The binder covers a surface made of a helix, the loop and strand that follow it, and a separate loop from earlier in the chain. That surface belongs to a DUF4170 domain-containing protein from Acetobacteraceae, and the binder is a nanobody. Every structure and binding effect described here is a computed prediction, not a measurement.

Target sequence: MPDNSYPQLHFIWGGVFTDASFSTLEPGTEESYGPYHDAKTADRVWNEKARRNIDIANHRLFVISVPRPGGAKAG

Starting nanobody: QVQLQESGGGLVQAGGSLRLSCAASGSISREHYMGWYRQAPGKQREFVAISFGDLQNVAGSVKGRFTISRDNAKNTVYLQMNSLEPEDTAVYYCNVSQGVNNYWGQGTQVTVSA

Here is the predicted structure of the unmutated complex.
């Protein structure tokens, strides 16, 4: 995303999905991290958590970035 | 804006080998999930192999027979399939995931005859 957009909040979300469609989580496996106010921090946390879970089939984490409510355009 | 192109599928006798390739084009960050899934007729798409950076994992049913590797200069992931069995017959899909984006290839058919 361009750096001149509105301020962003970044979350990491996911868990163990029931199949490869990545539509439905296995009960009790949902995990989330954040909010983070800068993309680099979110990417570092995402990398760490993704690496820890590579040996679990259908585990997947996504980085979700959204405009921060009430924010002014940064630039 | 990532496009995936699988290749290397085909018809092979049981015991044979194939190497699948998946070339990714477009903007890809340095770290991303890259892997292989397969779907046989009447079954759900199932995990085969995944890579993330220097880490790799394969499904238990193919351990010792399939190996995932990648060429970062070409943004290409490979699935080396040895000792193929008729039960390996499926459409094999490449998957790349980064951020909110989850990309699938169109699939390549692998058929293993007895």
């Amino acid at each position: 995303m361009p750096d001149n957009s509105y301020p962003q909040l970044h979350f990491i979300w996911g868990g163990v999905f029931t199949d490869a469609s990545f539509s439905t989580l296995e009960p009790g496996t949902e995990e989330s991290y954040g909010p983070y106010h800068d993309a680099k921090t979110a990417d570092r946390v995402w990398n760490e958590k993704a690496r820890r879970n590579i040996d679990i089939a259908n585990h997947r984490l996504f980085v979700i970035s959204v405009p921060r409510p009430g924010g002014a355009k940064a630039g | 804006q990532v496009q995936l192109q699988e290749s290397g599928g085909g018809l092979v006798q049981a015991g044979g080998s194939l190497r699948l390739s998946c070339a990714a084009s477009g903007s890809i960050s340095r770290e991303h999930y890259m892997g292989w899934y397969r779907q046989a007729p009447g079954k759900q798409r199932e995990f085969v192999a995944i890579s993330f950076g220097d880490l790799q994992n394969v499904a238990g049913s193919v351990k010792g027979r399939f190996t995932i590797s990648r060429d970062n200069a070409k943004n290409t992931v490979y699935l080396q399939m040895n000792s193929l069995e008729p039960e390996d017959t499926a459409v094999y899909y490449c998957n790349v995931s980064q951020g909110v984006n989850n990309y699938w290839g169109q699939g390549t058919q692998v058929t293993v005859s007895a």

Residues are numbered sequentially along each chain, not by an antibody scheme. Each candidate is made from and compared with the template, meaning the best design so far.

The first candidate carries V100S in CDR3, where the binder's valine rests against target Ile64. Its predicted affinity seems far lower than the template's. No reliable binding arrangement emerges, so there are no contacts to explain the drop.

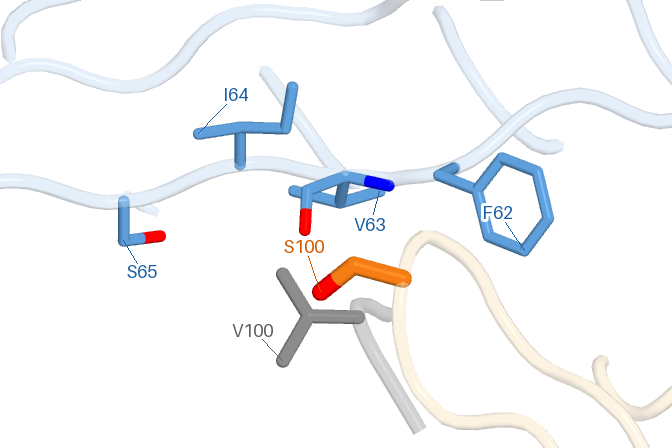
V100S overlaid on the template's pose, with the old side chain gray, the new one orange, and target Phe62, Val63, Ile64 and Ser65 blue. Only one of the repeated predictions is pictured each time, with dashes for its possible hydrogen bonds; some don't hold up in repeat predictions, and the text doesn't count them.

Q56T changes a CDR2 glutamine that has no lasting contact with the target. Computed binding strength stays about the same. The threonine only grazes target Asp55, which probably explains the indifference, and the mutation is not kept.

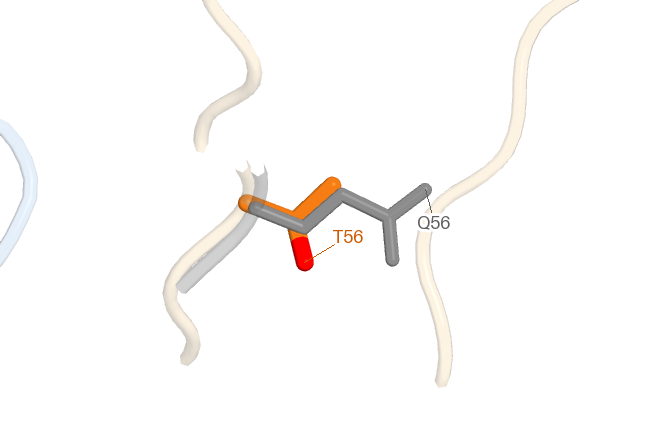
Q56T, with no target residue near enough to draw.

S97Y puts a large aromatic in place of a CDR3 serine lying against target Arg60. This candidate's binding is predicted to be weaker than the template's. The tyrosine contacts target Trp46 and Arg60 and hydrogen bonds to the Leu61 backbone, while binder Tyr33 loses its own hold on Arg60 and Leu61 and bonds to the target's Ala50 backbone instead. The two tyrosines may be competing for one spot.

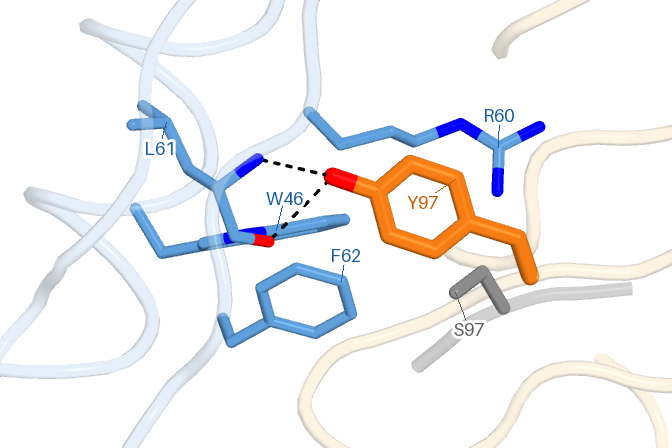
S97Y with target Trp46, Arg60, Leu61 and Phe62.

F52T removes a CDR2 ring that spans target Trp46, Asn47, Ala50, Arg51 and Ile54. Modelled affinity appears about equal to the template's. Threonine keeps only Ile54, but gains elsewhere may compensate: binder Glu31 meets target Trp46, and binder Tyr37 bonds to target Asn58. The template keeps its phenylalanine.

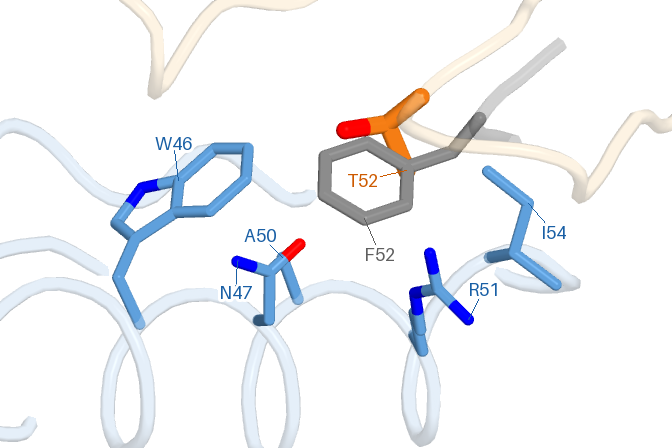
F52T with target Trp46, Asn47, Ala50, Arg51 and Ile54.

The next candidate pairs F52E, at that same helix-facing position, with L55F, whose CDR2 leucine touches target Arg51 and Ile54. Predicted binding strength shrinks sharply. The complex has no dependable pose. Burying a charge against the helix is a plausible cause, but the bulkier residue 55 could also be responsible.

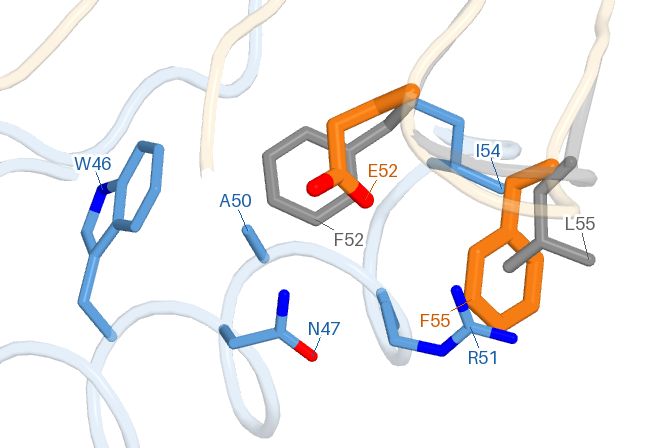
F52E and L55F overlaid on the template's pose, near target Trp46, Ala50, Arg51 and Ile54.

Now Q56T and V100S come together, replacing the uninvolved glutamine and the valine on target Ile64. Binding is computed to be stronger than the template's, and both mutations carry forward. Binder Thr56 makes no stable contact, while Ser100 forms a backbone-to-backbone hydrogen bond with target Val63, as paired strands do. Neither mutation helps alone, and the contacts don't explain why the combination does.

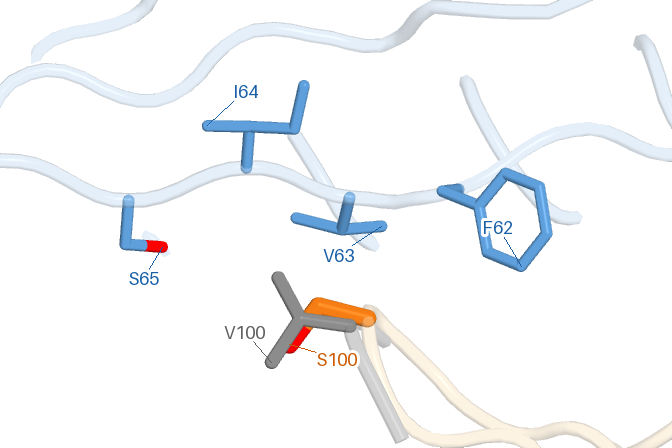
V100S with target Phe62, Val63, Ile64 and Ser65.

On this new template, S97L replaces a serine that both touches and hydrogen bonds to target Arg60. Predicted affinity comes out higher, so the leucine joins the template. It lies against target Phe22, Arg60 and Phe62, and two aromatic rings plus an arginine's aliphatic stem likely suit a hydrophobic side chain. Nearby, binder Ile50 gains contact with target Arg60, while binder Asn95 loses its bond to it.

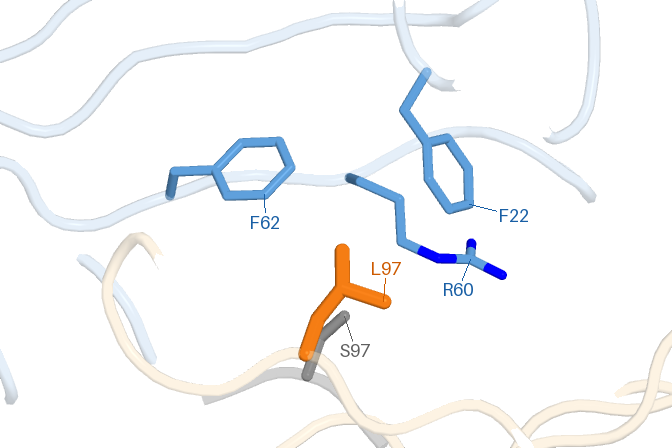
S97L with target Phe22, Arg60 and Phe62.

E31Y and T56H change a CDR1 glutamate resting on target Trp46 and a threonine that now just brushes target Asp55. Expected binding strength falls. The tyrosine reaches target Asp43, Trp46 and Asn47, and the histidine skims Ile54, but binder Asn57 loses its grip on target Asp55. That loss may outweigh the added helix contact, though neither mutation can be singled out.

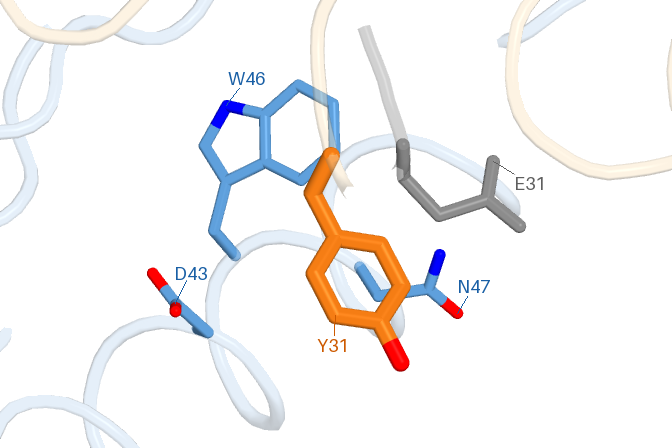
E31Y with target Asp43, Trp46 and Asn47.

G99Y adds a side chain to a CDR3 glycine whose backbone pairs with that of target Val63. Here predicted binding is on par with the template's. The backbone bond survives, and the tyrosine contacts target Trp46 and Val63 and hydrogen bonds to Asp43. Those gains are perhaps offset as binder Phe52 leaves target Ile54. Glycine stays.

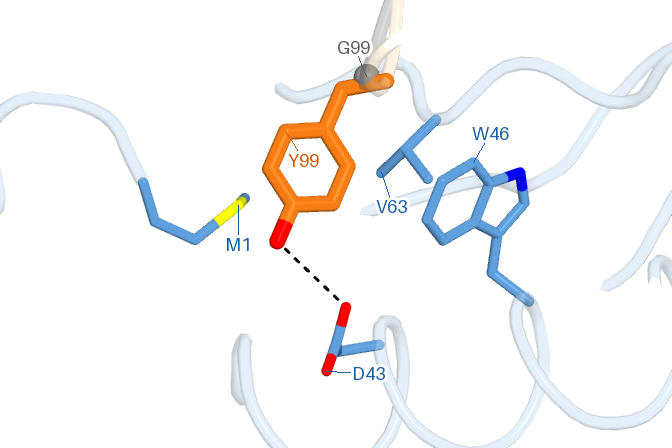
G99Y with target Met1, Asp43, Trp46 and Val63.

S100R replaces the serine that also pairs with the target's Val63 backbone. Computed affinity looks lower than the template's. The arginine merely skims the target from Phe62 to Ser65, and the backbone bond is gone, suggesting that the long, charged side chain disturbs the pairing.

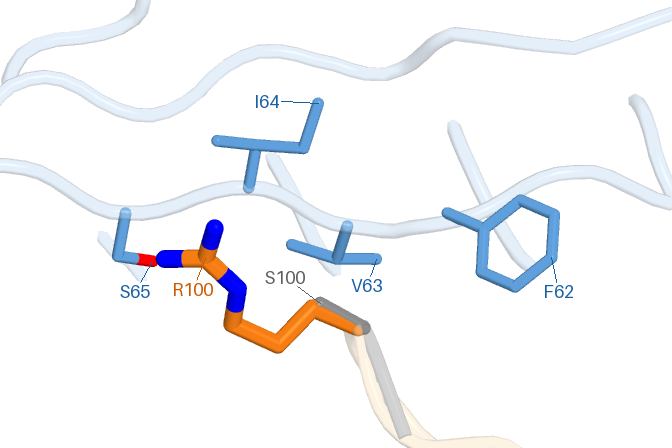
S100R with target Phe62, Val63, Ile64 and Ser65.

R30S removes a CDR1 arginine that forms a salt bridge with target Asp43. Modelled binding strength persists at about the same level. The serine finds no steady partner, while binder Tyr37 regains contact with target Phe22. Salt bridges open to water often contribute little, which may apply here. The template retains arginine.

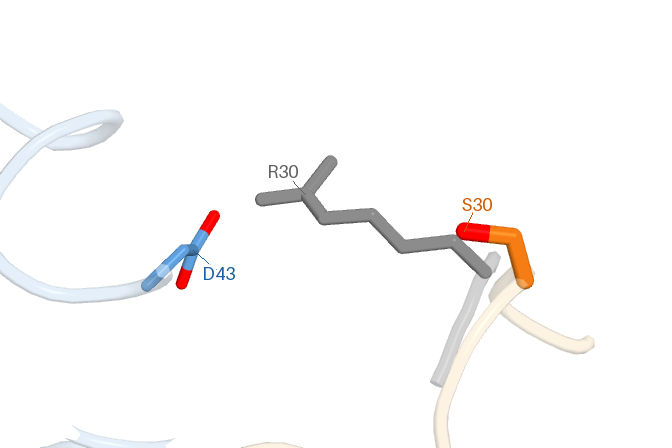
R30S with target Asp43.

F52L trades the ring lying across the target's helix and Ile54 for a smaller, branched hydrophobe. This candidate is predicted to bind more strongly than the template, and it takes over that role. Leucine contacts target Trp46, Ala50 and Arg51, and binder Tyr37 again picks up target Phe22. Leucine may fit the helix more comfortably than phenylalanine while covering surface that threonine cannot reach.

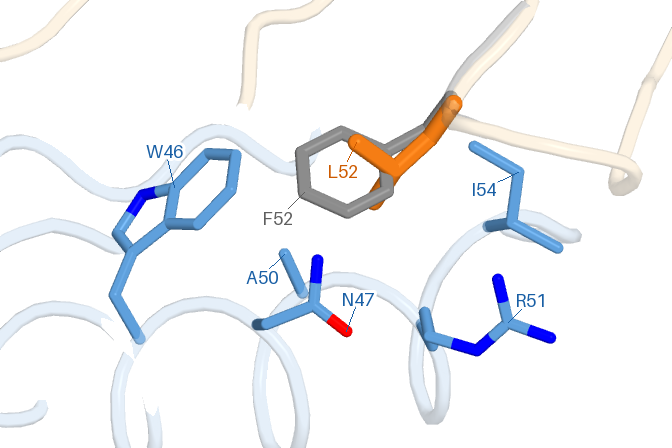
F52L with target Trp46, Asn47, Ala50, Arg51 and Ile54.

L52K and N102G replace that leucine and a CDR3 asparagine leaning on target Phe22. Predicted affinity appears far lower than the template's. No convincing docked arrangement is found. As with the glutamate candidate, a charge at position 52 is suspect, but the glycine could also cost contact or loosen CDR3.

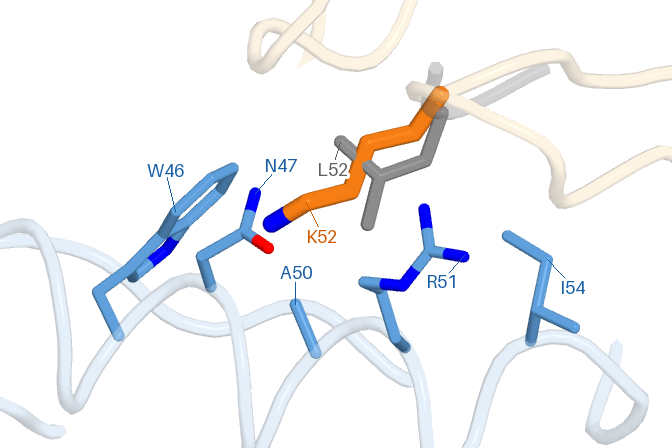
L52K overlaid on the template's pose, near target Trp46, Ala50 and Arg51.

G99N revisits the glycine paired with target Val63. Computed binding strength drops steeply. The asparagine loses the backbone bond and holds nothing else consistently. Since tyrosine is tolerated here, size alone is an unlikely cause, and asparagine may instead favor a different loop shape.

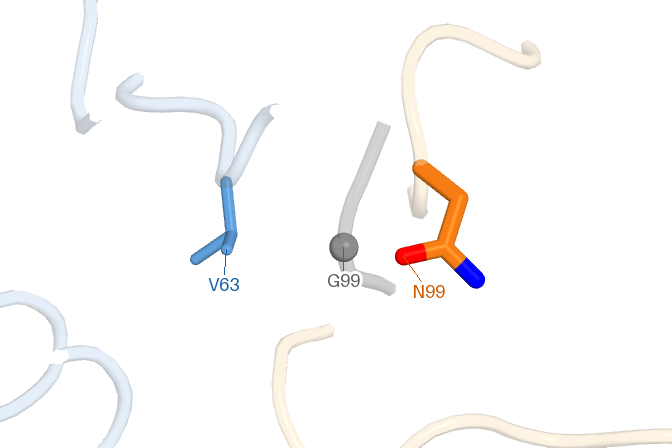
G99N with target Val63.

Y33Q alters the CDR1 tyrosine that sits against target Trp46, Ala50 and Arg60 and bonds to the Leu61 backbone. Binding for this candidate is modelled as far weaker than the template's. Glutamine keeps only Trp46, and binder Arg30, Tyr37 and Ile50 lose interactions too. The tyrosine probably anchors the surrounding interface by bridging helix and strand.

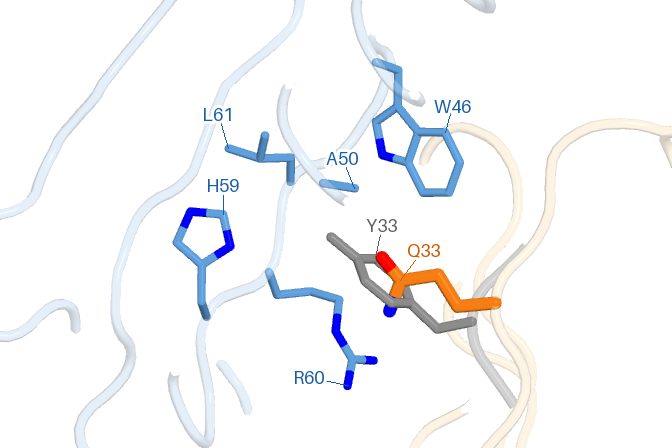
Y33Q with target Trp46, Ala50, His59, Arg60 and Leu61.

N57H swaps a CDR2 asparagine that touches target Asp55 and bonds to the backbones of Ile54 and Asp55. Expected affinity seems about the same as the template's. Histidine keeps the Asp55 bond and rests against both residues, apparently a fair exchange, and it is not adopted.

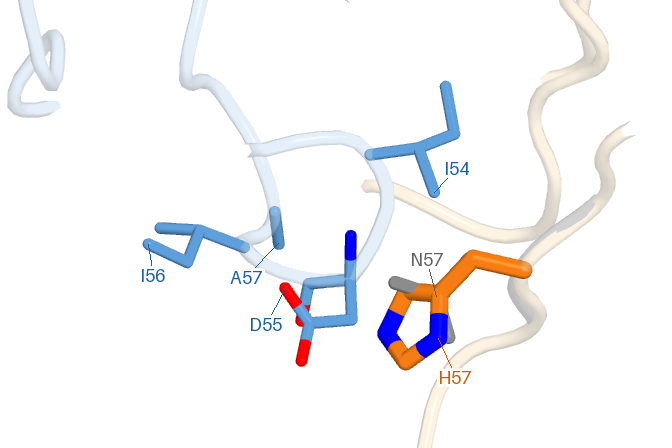
N57H with target Ile54, Asp55, Ile56 and Ala57.

L97W enlarges the leucine nestled among target Phe22, Arg60 and Phe62. Predicted binding strength shrinks greatly. Tryptophan touches the same residues, but binder Ile50 loses target Arg60. That modest change hardly explains so large a drop, although crowding would also fit the tyrosine result here.

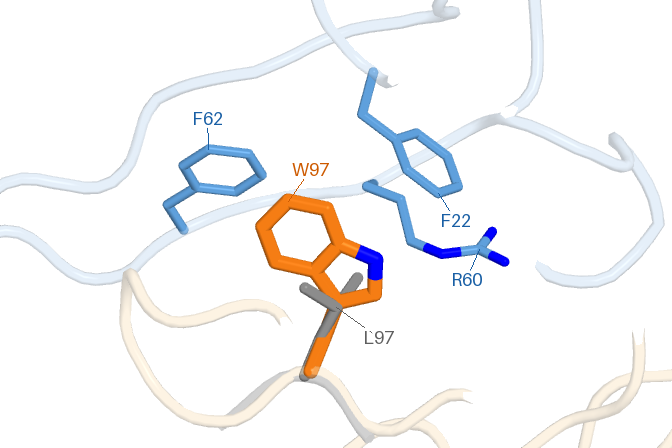
L97W with target Phe22, Arg60 and Phe62.

The best design overall carries F52L, Q56T, S97L and V100S, and it is predicted to bind far better than the starting nanobody, with a confidently modelled interface.

Final sequence: QVQLQESGGGLVQAGGSLRLSCAASGSISREHYMGWYRQAPGKQREFVAISLGDLTNVAGSVKGRFTISRDNAKNTVYLQMNSLEPEDTAVYYCNVLQGSNNYWGQGTQVTVSA

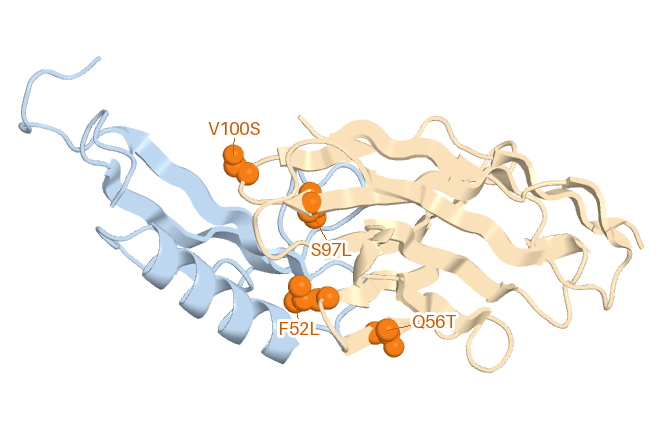
The whole final complex, with the target pale blue, the binder pale orange, and side chains that differ from the start as orange spheres.

For this target, the predictions favor a binder with tyrosine at 33, bridging helix and strand, and medium-sized hydrophobes on either side. Leucine suits both position 52, against target Trp46, Ala50 and Arg51, and position 97, among target Phe22, Arg60 and Phe62. They also favor CDR3 backbone pairing with target Val63 through binder Gly99 and Ser100, with the caveat that the serine's benefit appears only alongside Thr56. Binder framework residues Tyr37, Arg45, Phe47 and Trp104 cover the target's loops, but their importance is untested.

There is some predicted latitude for serine at binder position 30, histidine at 57 and tyrosine at 99. The predictions argue against large aromatics at 97, glutamine at 33, asparagine at 99 and arginine at 100, and probably against charge at 52, which is only tested alongside other mutations. Side chains that fit without displacing their neighbors appear to serve better than those that simply touch more of the target.